Target, an acylphosphatase from Alphaproteobacteria (possibly one domain of the full protein): MPETAIHVYIEGRVQGVWFRGWTQKQAVKLGLSGWVRNLSDGRVEAVFAGEPAKVDTMLSLCRKGPPLARVDNITTSETDAPAGAGFETRPTT

Starting nanobody, the first baseline, numbered sequentially along the chain: QVQLVESGGGLVQPGRSLRLSCAASGYISIFFRMAWYRQAPGKQRELVASIFDNGLPEYADSVKGRFTISRDNGKNTVYLQMNSLKPEDTAVYYCNVGWHSYWGQGTQVTVSS

The predicted pose of the binder on its target:
Amino acid sequence: MPETAIHVYIEGRVQGVWFRGWTQKQAVKLGLSGWVRNLSDGRVEAVFAGEPAKVDTMLSLCRKGPPLARVDNITTSETDAPAGAGFETRPTT
Amino acid sequence: QVQLVESGGGLVQPGRSLRLSCAASGYISIFFRMAWYRQAPGKQRELVASIFDNGLPEYADSVKGRFTISRDNGKNTVYLQMNSLKPEDTAVYYCNVGWHSYWGQGTQVTVSS
Repeated sequence: MPETAIHVYIEGRVQGVWFRGWTQKQAVKLGLSGWVRNLSDGRVEAVFAGEPAKVDTMLSLCRKGPPLARVDNITTSETDAPAGAGFETRPTT
Repeated sequence: QVQLVESGGGLVQPGRSLRLSCAASGYISIFFRMAWYRQAPGKQRELVASIFDNGLPEYADSVKGRFTISRDNGKNTVYLQMNSLKPEDTAVYYCNVGWHSYWGQGTQVTVSS
């Protein structure tokens, strides 16, 4: 089956609300690989890779985010799949 | 599950217009990307136009100025207005919603004298 890899920027009140941990949990549950991190400008950045329908499900979940988040905008673009298996949390940059 | 309903294809004379539509239903209410692709016999499928949830469109060079993609997020529907049709536009047109996730069955557009 073809795989899709989608890069996202997530804007809003999205740091300090357990967004990264929540994201990793959801991505693993959906069988997606990739990563998530905070950016120093206040955004969350991620790559989701896997079955296209599962990636779109993950993106839809991100519109709400974890309970304390307020997601104002998500920017999506196609990217190369990250090396390695699994879904990781990366350091803030 | 997501279901797609495509409509609007047909046979038209060069220079005429057609409007394609594709309505999605299911558990995702707003897709981040919706697009139209086309495939002519013996050729690879090519992107015609895409549009993001914020309304920003992109077009293949071959259709710029003639085709307009639009979407209605309230109806989860994407449209392709095809003006000034040429025989070169003859192809099966496929709706794609999501990032390559869901594909319509395709609708034939034939532009011939």

Structures and outcomes alike were computed: the changes in binding described here are predictions, and none was measured.

### Mutant 1: I30→V/F32→A

This double substitution in CDR1 sharply lowered predicted affinity, and the starting design remained the baseline. In that design, the binder's I30 lay against the target's R63, while F32 covered L59, R63, I74 and T76. Valine is only slightly smaller than isoleucine, but alanine removes the whole aromatic ring. The lost nonpolar surface at position 32 probably contributed, although the mutant's pose was too uncertain to show which contacts survived.

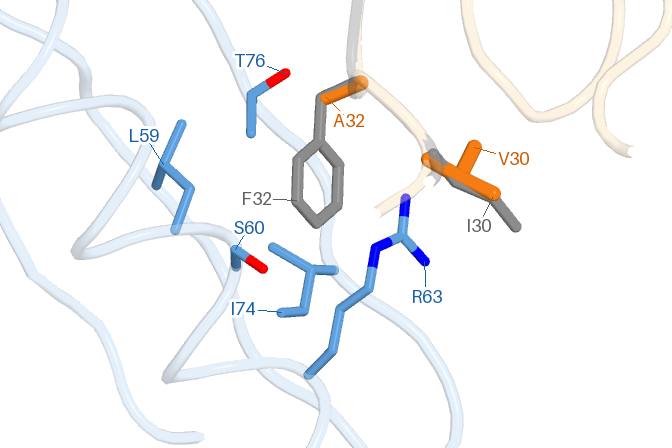
I30→V/F32→A laid onto the earlier design's pose, near the target's L59, S60, R63, I74 and T76, with old side chains in gray, new ones in orange and target residues in blue. In every panel, a dashed line is a polar contact in that particular model; some don't hold up in repeat predictions, and the text doesn't count them.

### Mutant 2: F32→Y/H100→R

With tyrosine at position 32 in CDR1 and arginine at position 100 in CDR3, the modelled interface deteriorated severely; the baseline stood. F32 had packed against the target's L59, R63, I74 and T76, and H100 had hydrogen-bonded to E78. Arginine might look well suited to acidic E78, but no dependable pose showed such a pairing. One possible cost is the tyrosine hydroxyl, which brings polarity to a partly nonpolar contact. The two effects cannot be separated.

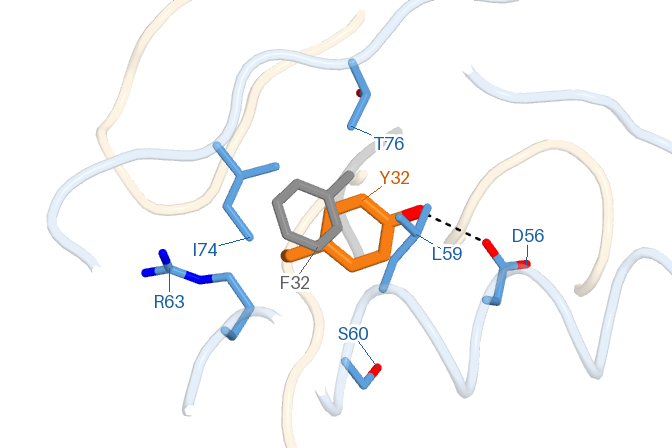
F32→Y beside the target's D56, L59, S60, R63, I74 and T76.

### Mutant 3: H100→G/S101→A

Predicted affinity rose when these two neighbors in CDR3 were trimmed, and the mutant became the new baseline. The change gave up the hydrogen bond from H100 to the target's E78, along with those from S101 to D56 and to the backbone of P52. In exchange, A101 sat against P52 and A53, W99 gained contact with D56, and the backbones of F32 and R33 hydrogen-bonded to S60 and D56 respectively. Smaller side chains may have allowed a closer overall fit; the gain belongs to the pair.

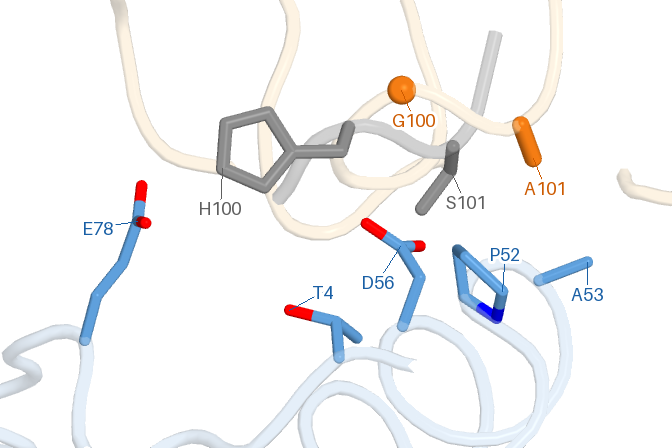
H100→G/S101→A near the target's T4, P52, A53, D56 and E78.

### Mutant 4: N54→E/A101→F

Placing glutamate in CDR2 and phenylalanine in CDR3 caused predicted affinity to fall steeply, so neither substitution was kept. In the baseline, N54 lay against the target's R63, and the small A101 fitted against P52 and A53. A negative charge near R63 seems reasonable on paper, whereas phenylalanine is far bulkier than alanine. Crowding at position 101 is therefore a plausible cause, but the model placed the mutant too unreliably to test it.

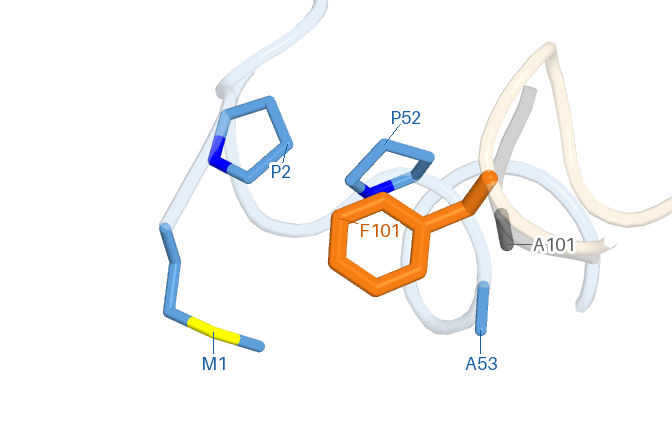
A101→F laid onto the earlier design's pose, near the target's M1, P2, P52 and A53.

### Mutant 5: I28→T/F52→T

Two threonines, one in CDR1 and one in CDR2, improved the modelled interface, and both were carried forward. Position 28 had no lasting target contact before or after. F52 had only grazed the target's R63 and T76, and T52 kept just a light touch on R63. Nearby, N54 gained a hydrogen bond to R63, while F32 lost its backbone hydrogen bond to S60 and Y102 lost its contact with A53. The smaller side chain at position 52 may have given N54 better access to R63, though the substitutions were not tested apart.

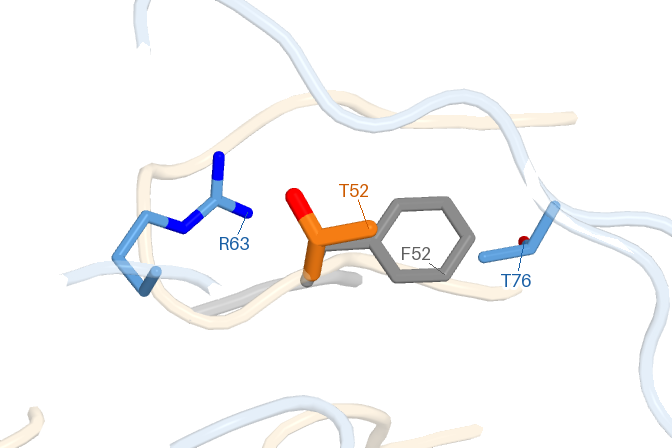
F52→T near the target's R63 and T76.

### Mutant 6: T52→S/N54→Y

The modelled interface deteriorated with this CDR2 pair, and the baseline was unchanged. N54 had both hydrogen-bonded to and packed against the target's R63; Y54 merely brushed T75, and S52 made no steady contact. Y27 picked up hydrogen bonds to D56 and S60, but the backbone hydrogen bonds from F32 and R33 to D56 disappeared, as did W99's contact with D56. Tyrosine's greater bulk probably prevented it from replacing asparagine's compact polar contact with R63.

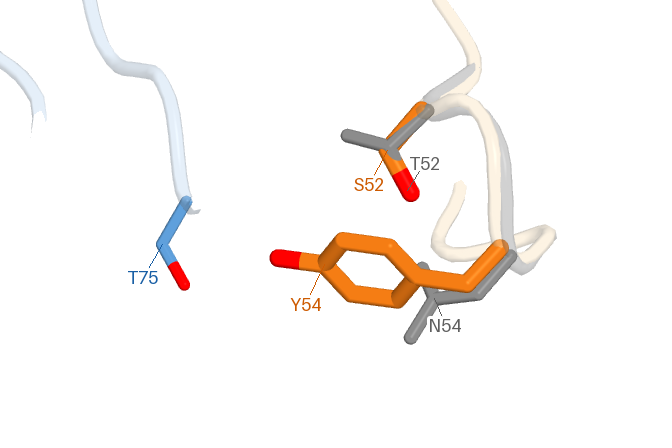
T52→S/N54→Y, with the old binder laid onto the new pose, near the target's T75.

### Mutant 7: Y27→F/F32→V

Both substitutions were in CDR1, and together they sent predicted affinity down sharply; the baseline was retained. Y27 had touched the target's T57 only lightly. F32 did more, packing against L59, I74 and T76 while its backbone hydrogen-bonded to D56. Phenylalanine removes a hydroxyl at position 27, and valine replaces a broad ring with a small branched side chain at position 32. The latter loss of nonpolar surface is the likelier problem, but without a trustworthy pose this remains an inference.

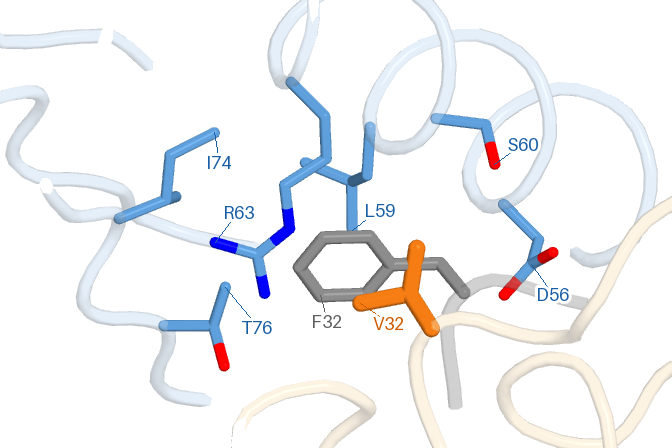
F32→V near the target's D56, L59, S60, R63, I74 and T76.

### Mutant 8: Y27→E/R33→G

Predicted affinity dropped heavily with this CDR1 pair, which was not adopted. In the baseline, Y27 made slight contact with the target's T57, and R33 hydrogen-bonded to D56 through its backbone. Glycine also has a backbone, so loss of the arginine side chain need not by itself remove that bond. Glutamate, however, may have put an unfavorable negative charge near acidic D56. The mutant's placement was too doubtful to settle the matter.

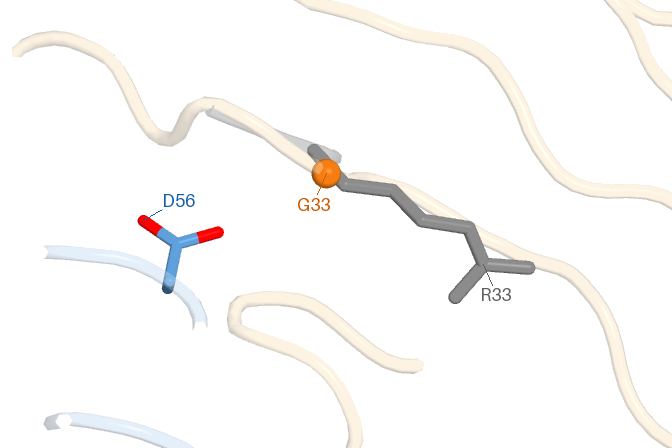
R33→G near the target's D56.

### Mutant 9: F32→R/D53→E

Arginine in CDR1 combined with glutamate in CDR2 produced a large fall in predicted affinity, leaving the baseline in place. F32 had packed against the target's L59, I74 and T76, and D53 had formed a salt bridge with R63. Glutamate preserves the negative charge but is longer than aspartate. Arginine changes far more, replacing a nonpolar ring with a charged chain, which probably suited L59 and I74 poorly. No reliable pose was available to show whether the salt bridge persisted.

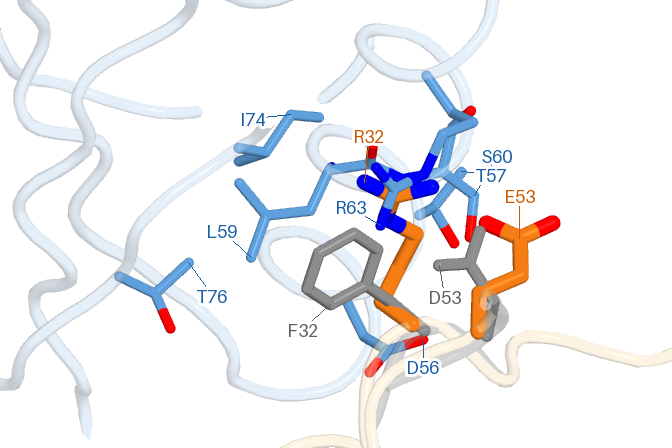
F32→R/D53→E laid onto the earlier design's pose, near the target's D56, T57, L59, S60, R63, I74 and T76.

### Mutant 10: F32→V/G98→S

The modelled interface worsened greatly when CDR1 received valine and CDR3 received serine; the baseline did not change. Here the pose was clear enough to compare. V32 kept the backbone hydrogen bond to the target's D56 and contact with L59, but lost I74 and T76. S98 gained a hydrogen bond to D56, where G98 had made only light contact, and W99 exchanged T76 for E78. The added polar contact apparently did not compensate for the smaller nonpolar surface at position 32.

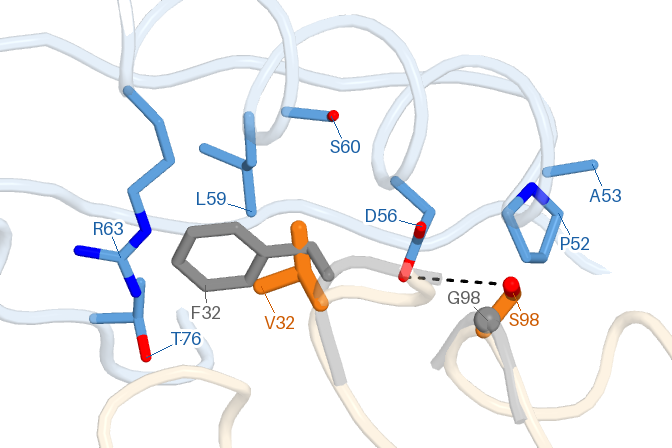
F32→V/G98→S near the target's P52, A53, D56, L59, S60, R63 and T76.

### Mutant 11: G98→Y/W99→F

These adjacent CDR3 substitutions strongly reduced predicted affinity, and neither was carried forward. Y98 packed against the target's P52, A53 and D56, which G98 had only skimmed. F99 kept contact with I6, D56 and L59 but lost W99's contact with T76 and its hydrogen bond to D56. R33 also lost its backbone hydrogen bond to D56, and A101 its contact with A53. Tyrosine's bulk may have disturbed the neighboring contacts, though this pair alone could not separate it from the change at position 99.

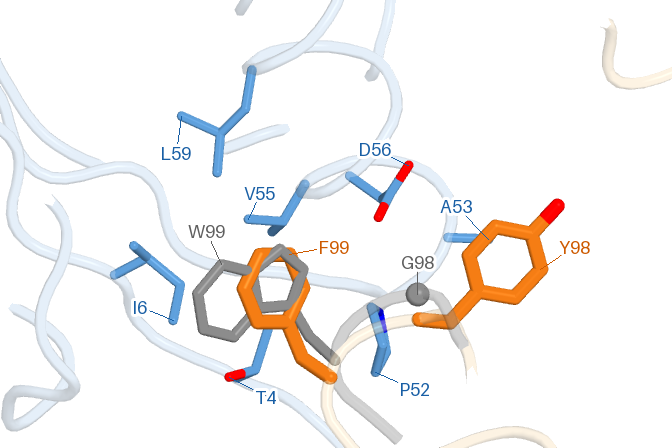
G98→Y/W99→F near the target's T4, I6, P52, A53, V55, D56 and L59.

### Mutant 12: I30→T/W99→F

With threonine in CDR1 and phenylalanine in CDR3, predicted affinity rose; this mutant became the baseline. The contact changes at position 99 matched those in the previous mutant: the target's I6, D56 and L59 were retained, while contact with T76 and the hydrogen bond to D56 were lost. Position 30 went from a glancing contact with S60 to a backbone hydrogen bond with it. Phenylalanine probably sufficed because it kept an aromatic surface against I6 and L59. Its loss of contacts was evidently tolerable in this pairing, but the improvement cannot be assigned to either substitution.

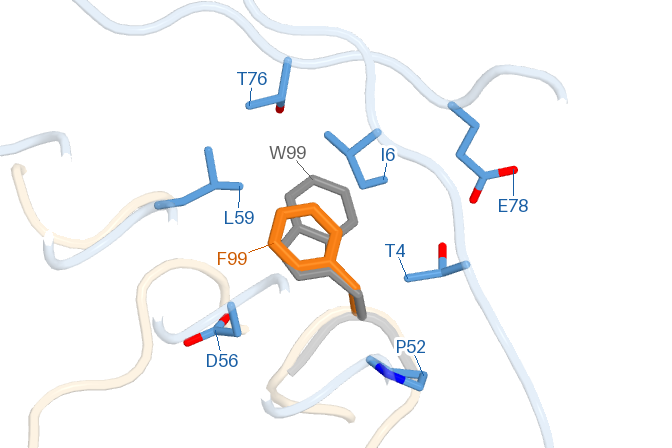
W99→F near the target's T4, I6, P52, D56, L59, T76 and E78.

### Mutant 13: Y27→G/D53→G

Two glycines, in CDR1 and CDR2, lowered predicted affinity, and the baseline was kept. Y27 lost its hydrogen bond to the target's T57. At position 53, a salt bridge with R63 gave way to a backbone hydrogen bond to the same residue. F32 gained contact with R63, but N54 lost both its packing and its hydrogen bond there. Removing the negative charge opposite R63 probably weakened the interface, with the loss of tyrosine as a possible second cause.

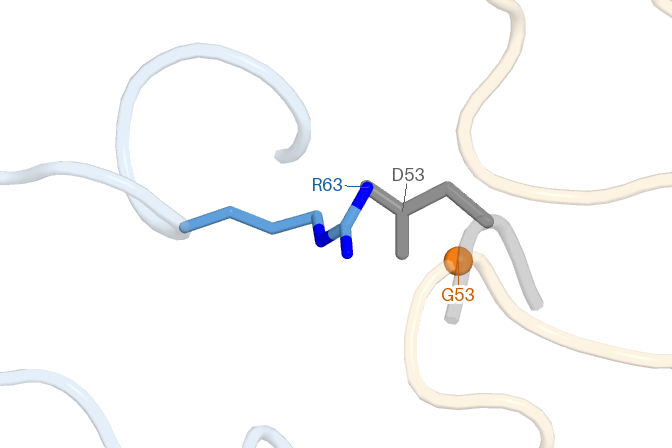
D53→G near the target's R63.

### Mutant 14: N54→Q/A101→M

Longer side chains in CDR2 and CDR3 brought a steep decline in predicted affinity, so the baseline held. Q54 still packed against the target's R63 but no longer hydrogen-bonded to it. M101 kept A53 and added D56, yet lost P52. F32 gained contact with R63, while T30 lost its backbone hydrogen bond to S60. Both replacements are larger than the originals, and that extra size may have upset a compact fit; their separate shares are unknown.

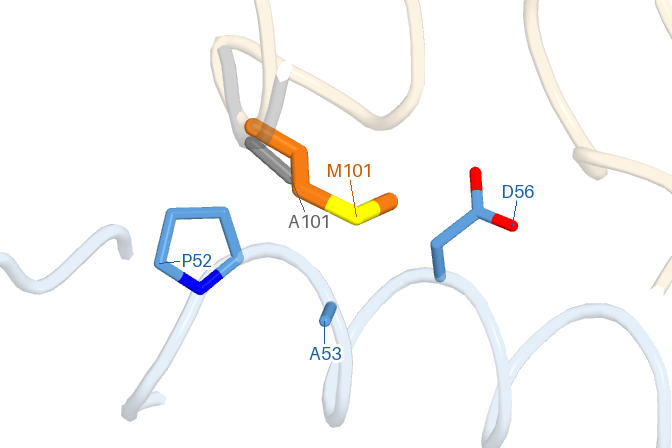
A101→M near the target's P52, A53 and D56.

### Mutant 15: T52→I/G100→S

Predicted affinity fell with isoleucine in CDR2 and serine in CDR3, and the baseline was unchanged. S100 formed a new hydrogen bond to the target's T4, whereas G100 had only grazed P52. I52 exchanged a light touch on R63 for one on I74. F32 gained contact with D56, but N54 lost its hydrogen bond to R63. The bulkier, nonpolar isoleucine may have suited the surroundings of charged R63 less well than threonine did.

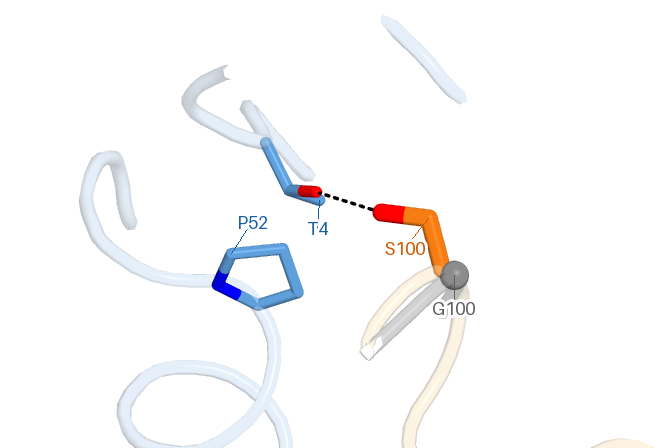
G100→S near the target's T4 and P52.

### Mutant 16: D53→N/F99→Y

The modelled interface deteriorated markedly with asparagine in CDR2 and tyrosine in CDR3; neither was retained. Y99 packed against the same target residues as F99: I6, D56 and L59. The clearer change was at position 53, where a salt bridge with R63 became faint contact with S60 and R63. N54 also lost its hydrogen bond to R63, although F32 gained a backbone hydrogen bond to S60. Asparagine is close to aspartate in size but uncharged, so loss of the charge pair is the likeliest reason.

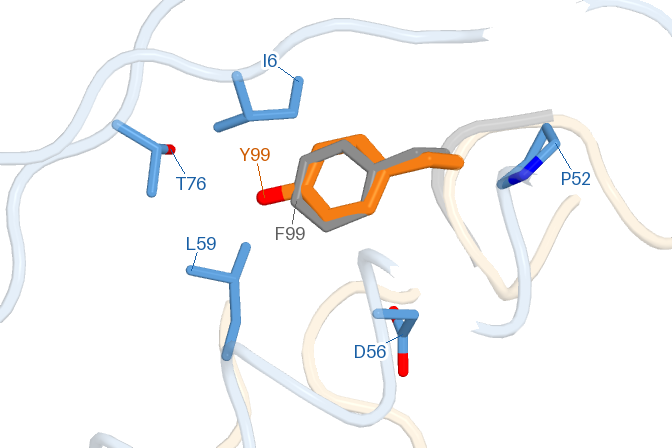
F99→Y near the target's I6, P52, D56, L59 and T76.

### Mutant 17: F32→Y/F99→K

Substituting one aromatic residue in CDR1 and another in CDR3 caused a severe drop in predicted affinity, and the baseline remained. F32 had packed against the target's L59, I74 and T76, and F99 against I6, D56 and L59. Lysine could in principle attract D56, but it also puts a positive charge beside nonpolar I6 and L59, a probable penalty. The uncertain pose offered no evidence of a compensating charge pair.

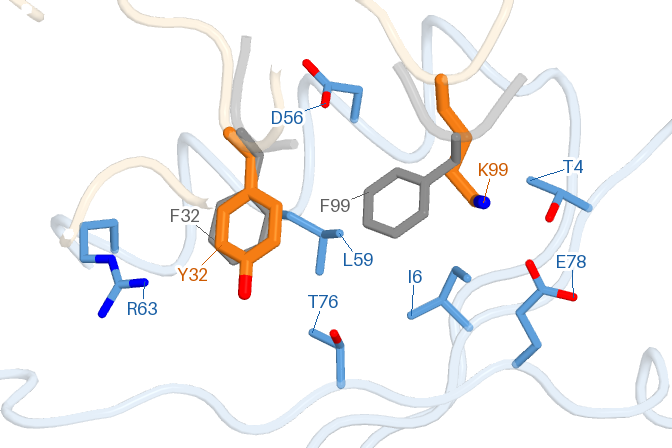
F32→Y/F99→K near the target's T4, I6, D56, L59, R63, T76 and E78.

### Mutant 18: Y27→R/D53→F

Arginine in CDR1 and phenylalanine in CDR2 made predicted affinity fall sharply, so the baseline stood. R27 formed a salt bridge with the target's D56 and kept the hydrogen bond to T57. F53 packed against R63 but could not reproduce aspartate's salt bridge, and N54 gained a hydrogen bond to N73. The new charge pair at D56 apparently did not make up for losing the one at R63.

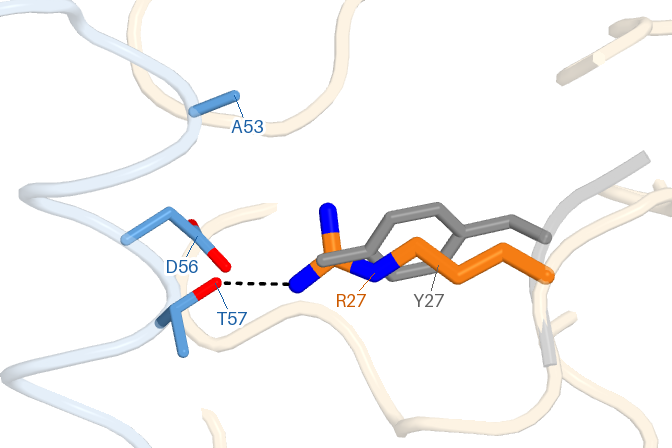
Y27→R near the target's A53, D56 and T57.

### Mutant 19: F32→L/N54→Y

Predicted affinity fell heavily with leucine in CDR1 and tyrosine in CDR2, and the baseline was kept. F32 had packed against the target's L59, I74 and T76, while N54 had packed against and hydrogen-bonded to R63. Leucine is nonpolar but lacks an aromatic ring, so its flatter, broader contact surface was probably missed. Tyrosine at position 54 may also have contributed, and the unreliable pose left the shares unresolved.

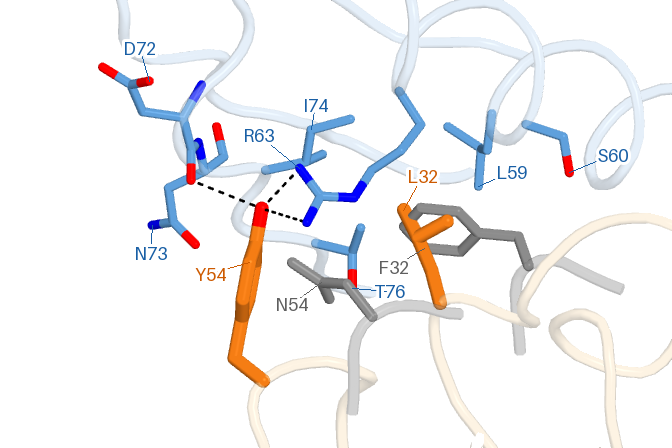
F32→L/N54→Y near the target's L59, S60, R63, D72, N73, I74 and T76.

### Final design

The last baseline was the best design overall. It combined I28→T, I30→T, F52→T, W99→F, H100→G and S101→A, and its predicted affinity was far higher than that of the starting nanobody.

Final nanobody: QVQLVESGGGLVQPGRSLRLSCAASGYTSTFFRMAWYRQAPGKQRELVASITDNGLPEYADSVKGRFTISRDNGKNTVYLQMNSLKPEDTAVYYCNVGFGAYWGQGTQVTVSS

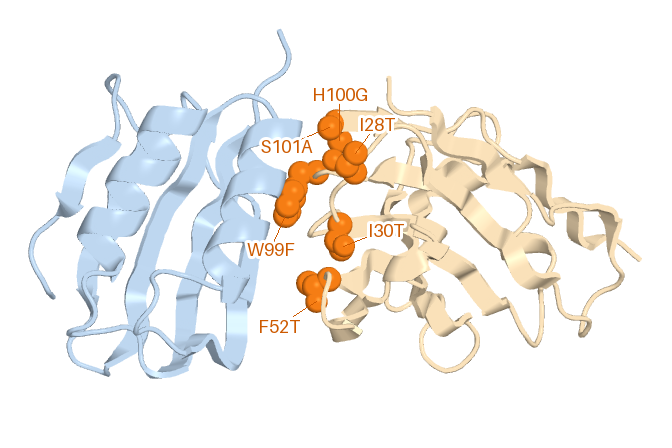
The whole final complex, with the target in pale blue, the binder in pale orange and the side chains that differ from the start as orange spheres.

### What this target wants from a binder

The predictions favored phenylalanine at position 32, against the target's L59, I74 and T76. Alanine, valine, leucine, tyrosine and arginine all appeared there in sharply weaker mutants, though always with a second substitution. Position 99 favored an aromatic, nonpolar side chain against I6 and L59: phenylalanine served in the final design, while tyrosine and lysine appeared only in losing pairs.

Opposite R63, the predictions favored aspartate at position 53 and asparagine at position 54. Neutral replacements for D53 lost the salt bridge, and glutamate fared poorly alongside F32→R. No replacement for N54 succeeded in the pairs tried. Threonine at position 52 was favored over serine or isoleucine, again with partner effects unresolved.

Small residues suited much of CDR3: glycine at positions 98 and 100, and alanine at 101 against P52 and A53. Larger side chains there brought losses, even when they added contacts. In CDR1, keeping Y27 and R33 was the safer course, while threonine was accepted at positions 28 and 30. Above all, the predictions advised against trading the aromatic contacts or the R63 charge pair for new polar contacts elsewhere.